Residue replacements in a nanobody designed against a Halovivax PRC-barrel protein

A loop glycine, set between a proline and a methionine, offered a bare stretch of backbone at the site addressed on the target, a PRC-barrel domain containing protein from Halovivax. The binder was a nanobody (VHH). All structures and outcomes described here were computed, and none was measured.

Target sequence: MCAHYTDDEEGKRVVTSDGDEIGMVKAVRDGQLHVDPDPGMTDSIKATLGWGDADEGTYALDEDHVESVTDDEIHLSRM

Starting nanobody: QVQLVETGGGLVQAGGSLRLSCAASGNVFRIDDMGWYRQAPGKQRELVAAITDGGRIEYADSVQGRFTISRDNAKNAVYLQMNSLTPEDTAVYFCNALKYLRGYPPLSFEYWGQGTQVTVSS

Structure prediction before any mutation:
Amino acid sequence: MCAHYTDDEEGKRVVTSDGDEIGMVKAVRDGQLHVDPDPGMTDSIKATLGWGDADEGTYALDEDHVESVTDDEIHLSRM
Amino acid sequence: QVQLVETGGGLVQAGGSLRLSCAASGNVFRIDDMGWYRQAPGKQRELVAAITDGGRIEYADSVQGRFTISRDNAKNAVYLQMNSLTPEDTAVYFCNALKYLRGYPPLSFEYWGQGTQVTVSS
Repeated sequence: MCAHYTDDEEGKRVVTSDGDEIGMVKAVRDGQLHVDPDPGMTDSIKATLGWGDADEGTYALDEDHVESVTDDEIHLSRM
Repeated sequence: QVQLVETGGGLVQAGGSLRLSCAASGNVFRIDDMGWYRQAPGKQRELVAAITDGGRIEYADSVQGRFTISRDNAKNAVYLQMNSLTPEDTAVYFCNALKYLRGYPPLSFEYWGQGTQVTVSS
């Protein structure tokens, strides 16, 4: 377990390496980012991110998918 | 975030015409595919017409020759001109849009409107 995010990340947009927004950070639990997905999110995108069942309507973002964090955005590595 | 808003539904007599419109709102530069589906009571949602951003079109057999789909890419809007309507066209019509993830075909986001009722009386 690698717990290193705080509530400061809430509200940040989660974007792919090509700039497509996939969701927004809704909560930080146990140091992990929990993402509220874009309403258009499909099962195939979820599968690519390793997302199974939602946890209270959100999905934990695997740290291995995070490339960088800015003031407003969480940038995903190449998927 | 993409939101789809349909307009143009209503009540019309058989043989009449309606034009449906759907526009994507929000901060969106690119919608790849747009289309119309319909669902009558007790039936599954079915494709009516679809159009790609390059203008390739597909119609359901039941509407071929009577309905015409078109789009305005600058407005991210899609239209359905429905002519020679029959009571069997009565349904809720839903706007649909796909946005493909760049670099990740065939991965996509899929968006649906709330639907607009079309009722064709005999």

Numbering is sequential along each chain and follows no antibody scheme. Initially, that glycine, target Gly40, shared a backbone hydrogen bond with Glu110 in the binder's CDR3 loop. Each variant was made from the best design so far, called the baseline, and all replacements were in the binder, within CDR3 unless noted.

1. G103E, S108L and E110L replaced Gly103, which grazed target Asp18, and Ser108 and Glu110, whose backbones hydrogen-bonded to target Thr42 and Gly40, respectively. Predicted binding worsened greatly. No reliable pose emerged, leaving the cause unresolved, and the starting design remained the baseline.

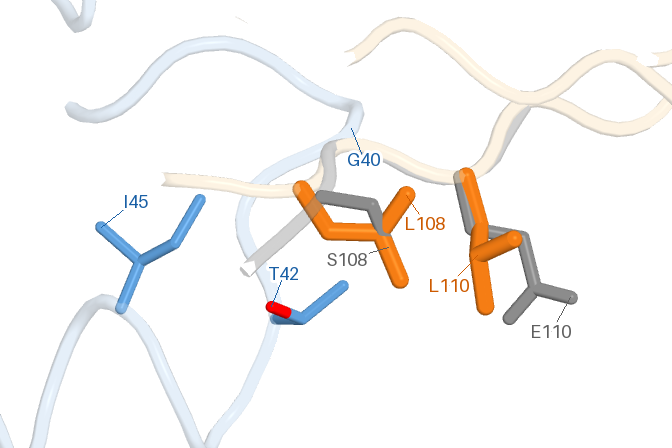
S108L and E110L near target Gly40, Thr42 and Ile45, with old side chains in gray, new ones in orange and target residues in blue. Dashes in these pictures mark polar contacts in a single prediction; some don't hold up in repeat predictions, and the text doesn't count them.

2. P105S and F109L replaced Pro105, which had no persistent contact, and Phe109, which lay against target Ile22, Asp38, Gly40, Met41 and Ile45. Of the two designs, the better predicted binder was by far the variant, which became the baseline. Leu109 retained target Asp38, Gly40 and Ile45, binder Leu101 now reached target Ile22, and Ser105 found no regular partner. The smaller leucine may have let the loop settle better, although its effect was not separated from that of removing the proline.

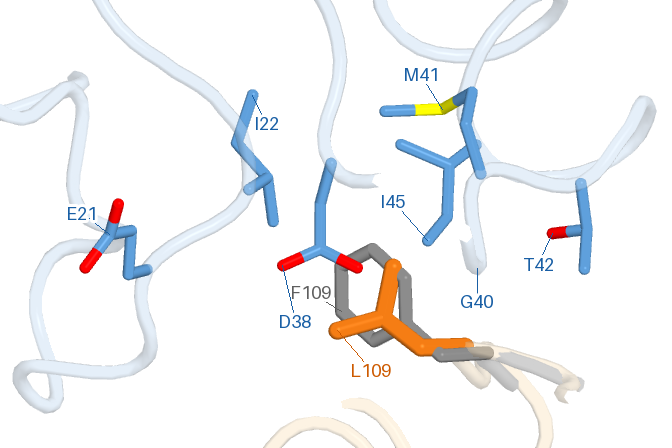
F109L among target Ile22, Asp38, Gly40, Met41 and Ile45.

3. Y104L and S108P replaced Tyr104, which touched target Arg78 and Met79 and hydrogen-bonded to the latter's backbone, and Ser108, backbone-bonded to target Thr42. With these replacements, the nanobody was expected to bind more avidly, and both were carried forward. Leu104 met target Ile45, Thr48 and Met79, and Pro108 kept the backbone bond. Binder Gly103 gained hydrogen bonds to target Asp18 and the Met79 backbone, which binder Ser105 also engaged. Leucine plausibly suited this largely nonpolar patch, while proline may have stiffened the loop.

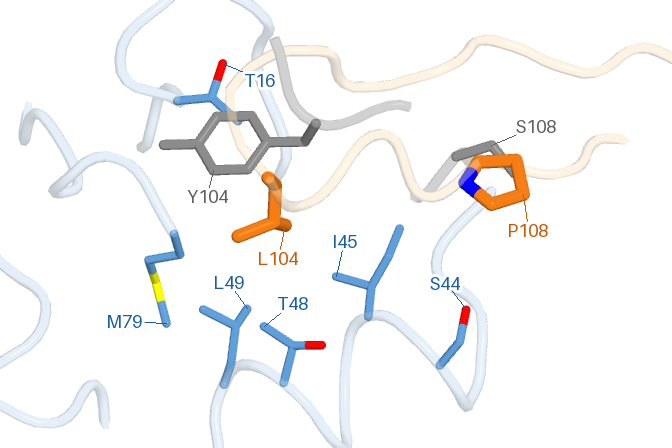
Y104L and S108P beside target Ser44, Ile45, Thr48 and Met79.

4. G103D, P108Q and L109Y altered the glycine bonded to target Asp18 and Met79, the proline bonded to target Thr42, and the leucine now resting on target Asp38, Gly40, Met41 and Ile45. The computed outcome was strongly negative for binding. The variant could not be placed with confidence. Charge repulsion near target Asp18 or crowding by tyrosine might have contributed.

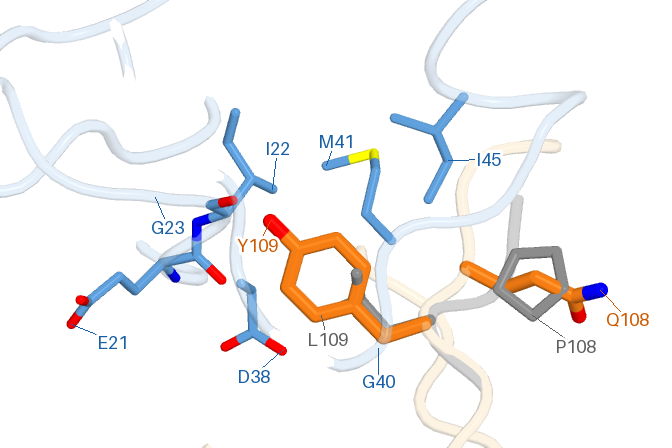
L109Y and P108Q near target Ile22, Asp38, Gly40 and Met41.

5. S105L and L109F replaced the serine bonded to the target's Met79 backbone and the leucine against its Gly40 loop and Ile45. Predicted binding worsened sharply. Leu105 only brushed target Met79. Phe109 reached target Ile22, while binder Leu101 lost target Thr16 and Ile22, and binder Lys99 lost a salt bridge to target Asp20. The missing hydroxyl, displacement of neighbours by the ring, or both could explain this.

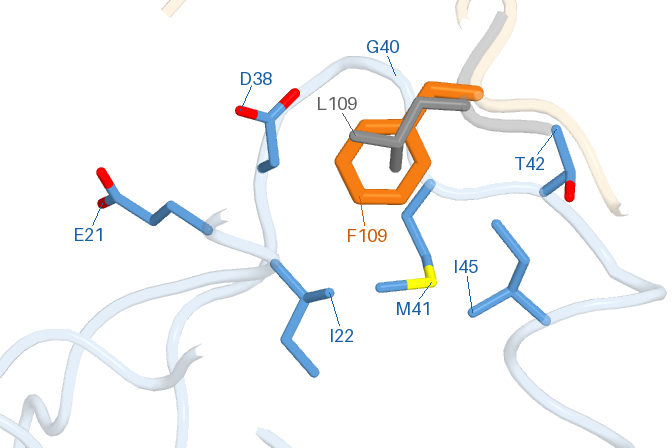
L109F with target Ile22, Asp38, Gly40, Met41 and Ile45.

6. L107I and P108S changed Leu107, which leaned on the target helix at Ser44 and Ile45, and Pro108, bonded to target Thr42. The baseline was much the better predicted binder of the two. No dependable pose was found. Serine had been compatible with a bound pose earlier, which cast some suspicion on isoleucine's branching near the backbone.

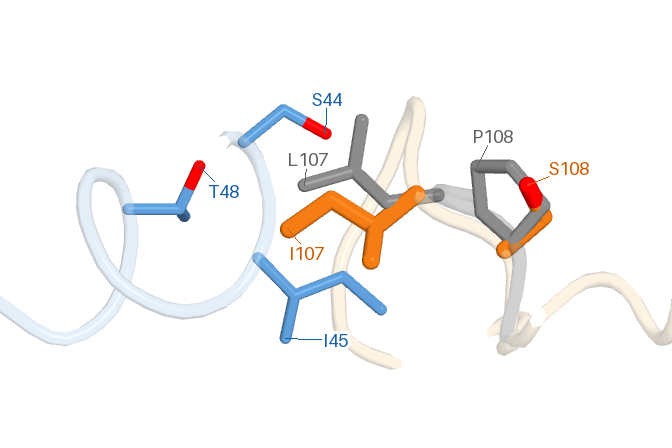
L107I and P108S beside target Ser44, Ile45 and Thr48.

7. L104M and P108L replaced the leucine touching target Ile45, Thr48 and Met79 and the proline bonded to target Thr42. The nanobody was expected to bind less avidly. Met104 contacted target Thr16, Thr48, Leu49 and Met79, and Leu108 preserved the backbone bond, but binder Ser105 lost its bond to target Met79. A longer side chain or a looser backbone may have shifted the loop.

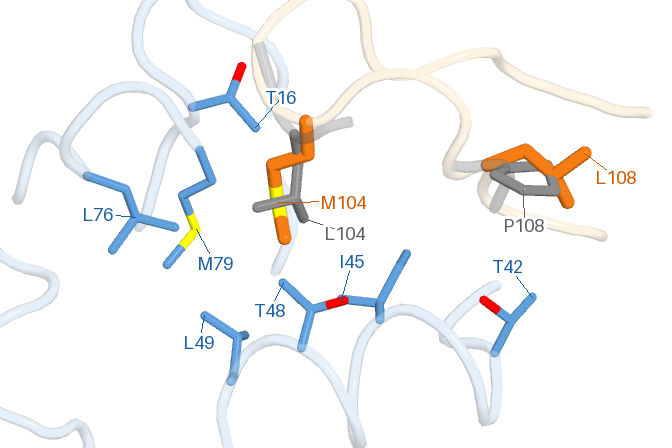
L104M and P108L with target Thr16, Thr42, Thr48, Leu49 and Met79.

8. L101K, L107N and Y111G replaced Leu101, against target Thr16, Asp20, Ile22 and Ile45; Leu107, against the target helix; and Tyr111, which touched target Gly40 and hydrogen-bonded to target Asp38. The computed effect on binding was heavily negative. No trustworthy complex resulted, perhaps because so much nonpolar surface was removed at once.

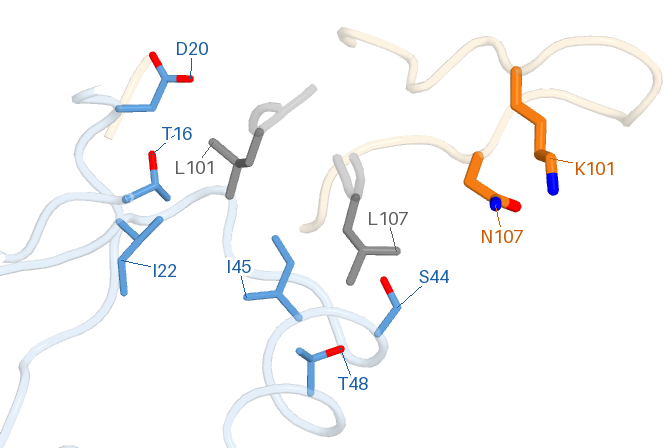
L101K and L107N near target Asp20, Ile22, Ser44 and Ile45.

9. R102K and G103Y changed Arg102, in marginal contact with target Asp18 and Asp20, and Gly103, bonded to target Asp18 and Met79. Predicted binding fell steeply. The pose was uncertain. Because lysine preserved the charge, the bulky ring replacing glycine seemed the likelier cause.

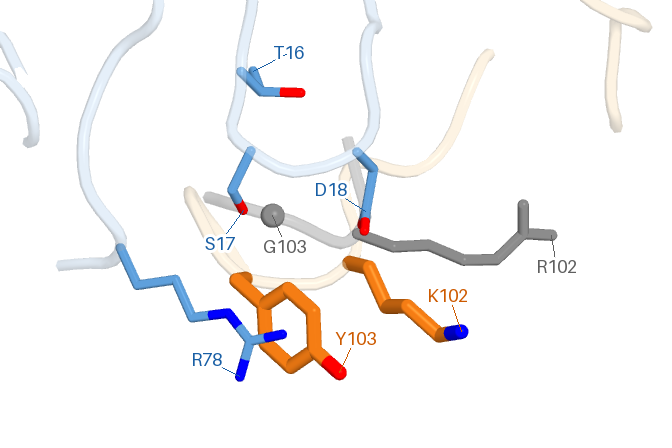
G103Y and R102K beside target Thr16, Ser17, Asp18 and Arg78.

10. I57T, K99G and S105R replaced a CDR2 isoleucine without lasting contacts, the lysine salt-bridged to target Asp20, and the serine bonded to target Met79. Of variant and baseline, the predictions favored the baseline by a wide margin. No clear pose was obtained, though removing either polar interaction could have mattered.

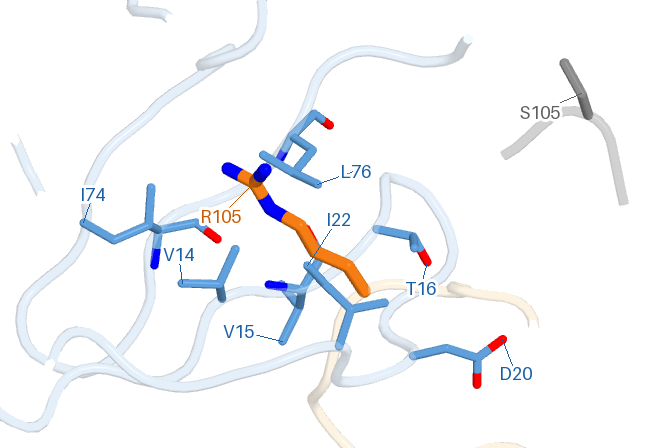
S105R with target Thr16, Asp20, Ile22 and Leu76.

11. L101I and L109T replaced the leucines that shared target Ile45, the first also touching target Thr16, Asp20 and Ile22, the second the target's Gly40 loop. The nanobody was expected to bind far less avidly. It found no convincing placement. Both new side chains branch at the beta carbon and may have been unable to reproduce leucine's fit.

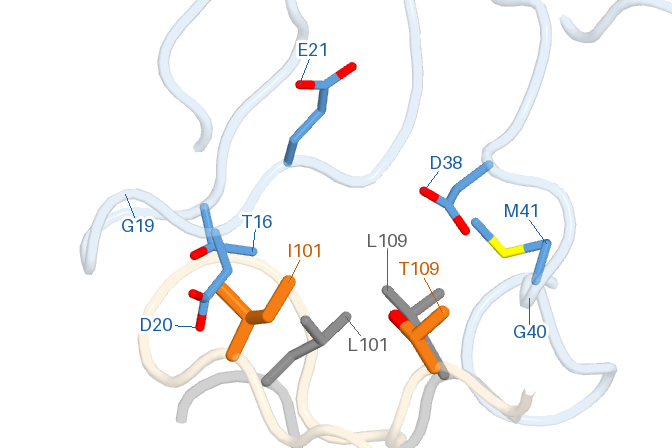
L101I and L109T near target Thr16, Asp20, Asp38 and Gly40.

12. R30Y and S105W replaced a CDR1 arginine salt-bridged to target Asp20 and the serine bonded to target Met79. Relative to the baseline, the computed outcome was negative for binding. Neither aromatic residue kept a steady contact, and binder Leu104 left target Ile45. Two polar interactions had apparently been given up for little return.

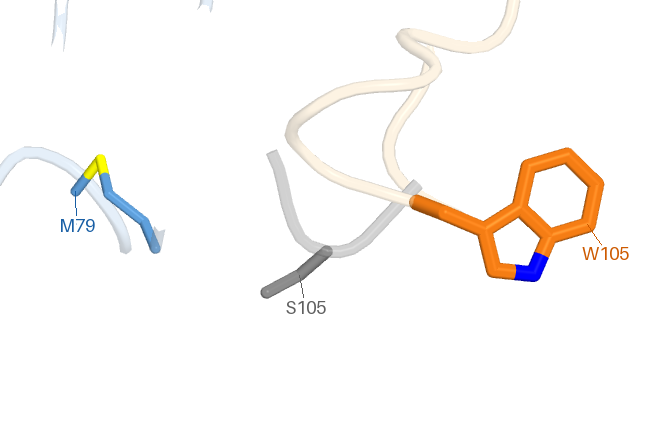
S105W and target Met79.

13. Y100N, L109I and Y111E changed Tyr100, which skimmed target Asp20, and Leu109 and Tyr111, which both covered target Asp38 and Gly40. Predicted binding worsened markedly. There was no reliable pose to inspect, but glutamate would have put a negative charge where tyrosine had hydrogen-bonded to an aspartate, a plausible source of repulsion.

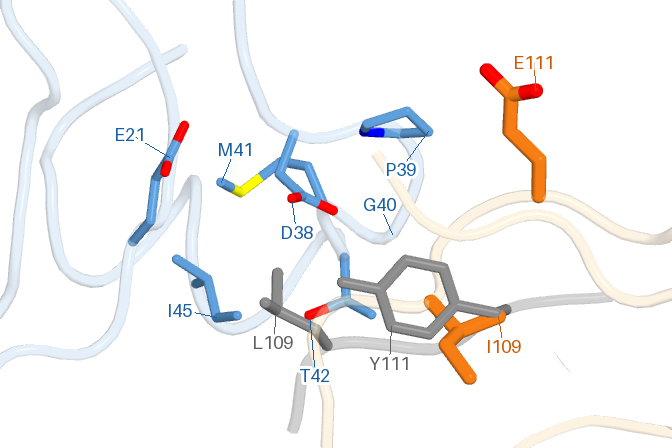
L109I and Y111E near target Asp38, Pro39, Gly40 and Ile45.

14. G54E and R56I in CDR2, together with P106D, replaced residues with no sustained target contact. The better predicted binder was the variant, which became the baseline. The new residues likewise made no steady contact. Binder Leu107 regained target Thr48, while binder Leu101, Gly103 and Leu104 lost their links to target Ile22, Asp18 and Ile45, respectively. These contacts did not explain the gain.

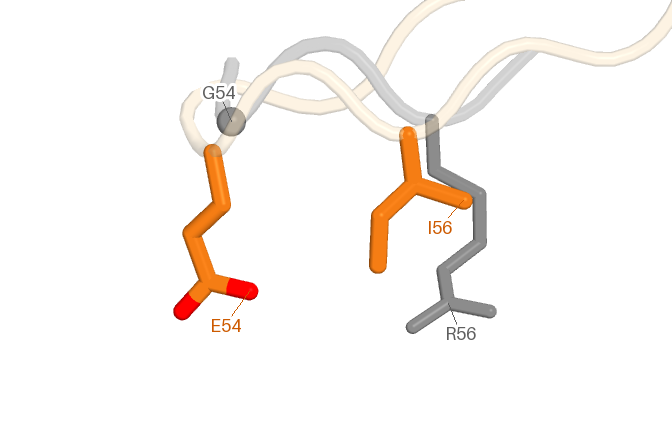
G54E and R56I, with no target residue near enough to be drawn.

15. L104K, S105Y and Y111H replaced the leucine now against target Thr16 and Met79, the serine bonded to target Met79, and the tyrosine bonded to target Asp38. Much weaker binding was expected. The complex could not be modelled confidently, possibly because contacts at both ends of the site were disturbed.

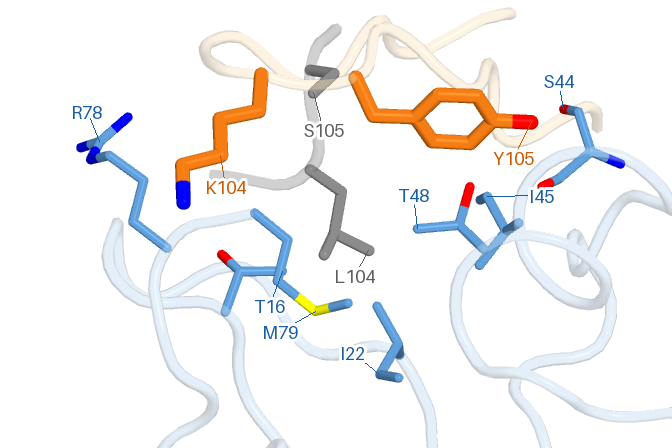
L104K and S105Y near target Thr16, Ile45, Arg78 and Met79.

16. R102K, G103L and L109F replaced Arg102 and Gly103, now backbone-bonded to target Arg78 and Met79, respectively, and Leu109, against the target's Gly40 loop and Ile45. The computed outcome was strongly unfavorable for binding. Lys102 merely grazed target Asp18, Leu103 lay on target Thr16, Arg78 and Met79, and Phe109 added target Ile22. The hydrogen bonds to target Arg78 and Met79 disappeared, and the added packing apparently did not compensate.

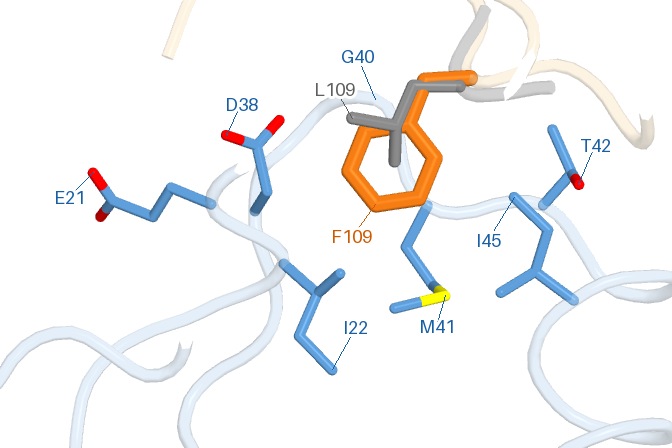
L109F beside target Ile22, Asp38, Gly40, Met41 and Ile45.

17. G103W and S105V replaced the glycine and serine bonded to the target's Met79 backbone. Predicted binding deteriorated greatly. Trp103 spread across target Thr16, Leu49, Leu76, Arg78 and Met79 and hydrogen-bonded to target Asp18 and Ser77, while Val105 had no stable partner. The bonds to target Met79 were lost, as was binder Pro108's bond to target Thr42, suggesting that the loop's seating mattered more than extra contact.

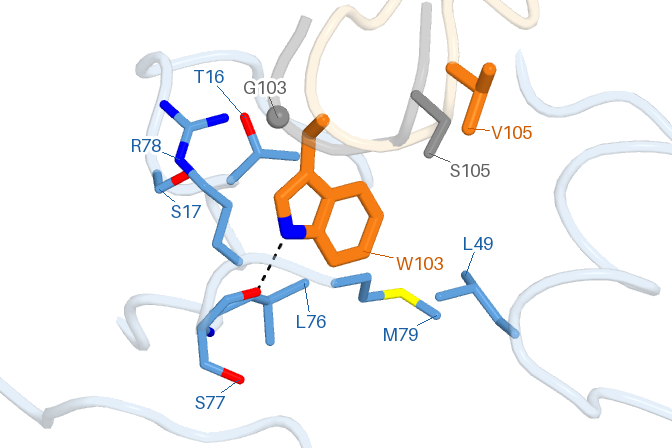
G103W and S105V among target Thr16, Leu49, Ser77, Arg78 and Met79.

18. L101K and G103Q replaced the leucine touching target Asp20 and Ile45 and the glycine bonded to target Met79. The better predicted binder was the baseline, by a large margin. No credible pose emerged. Lysine may have been ill suited beside target Ile45, or glutamine may have hindered the backbone pairing.

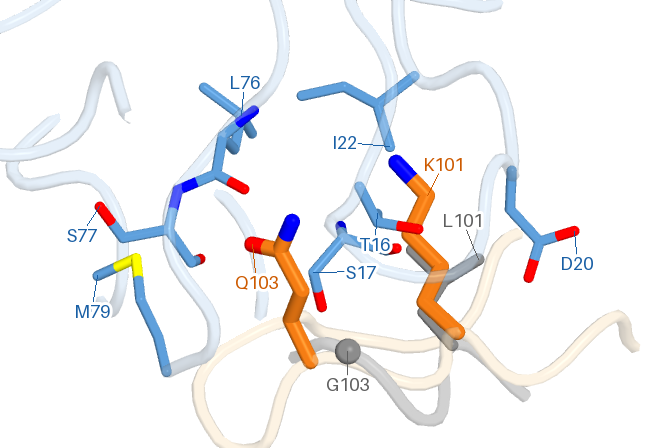
G103Q and L101K near target Thr16, Asp20, Ile22 and Met79.

The best design was variant 14, carrying G54E, R56I, Y104L, P105S, P106D, S108P and F109L. It was predicted to bind far better than the starting nanobody, with a confidently modelled interface.

Final nanobody: QVQLVETGGGLVQAGGSLRLSCAASGNVFRIDDMGWYRQAPGKQRELVAAITDEGIIEYADSVQGRFTISRDNAKNAVYLQMNSLTPEDTAVYFCNALKYLRGLSDLPLEYWGQGTQVTVSS

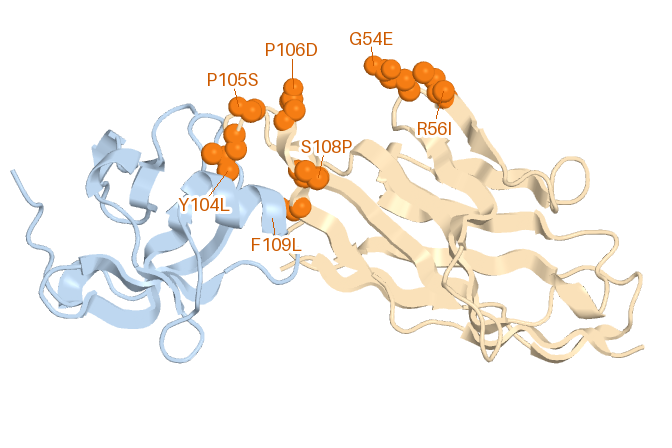
The final complex, with the target in pale blue, the binder in pale orange and side chains that differ from the start as orange spheres.

Overall, the predictions favored a CDR3 that combined backbone hydrogen bonds with moderately sized nonpolar side chains, although no replacement was tested alone and each preference is an inference. Leucines at binder positions 101, 107 and 109 gathered around target Ile45, and another at 104 covered target Thr16 and Met79. Binder Gly103 and the small, polar Ser105 held the target's Met79 backbone, while the backbones of binder Arg102, Pro108 and Glu110 engaged target Arg78, Thr42 and Gly40. The target's acidic residues were met by complementary groups: Asp20 by the positive charges of binder Arg30 and Lys99, and Asp38 by a hydrogen bond from binder Tyr111.

The predictions disfavored variants that placed any side chain at binder position 103, a larger residue than serine at 105, or an aromatic or beta-branched residue at 109. Variants that made the interface leucines polar, or gave up binder Pro108, Tyr111 or either salt bridge to target Asp20, also fared worse. Additional packing brought no predicted benefit when the hydrogen bonds to target Met79 were lost with it.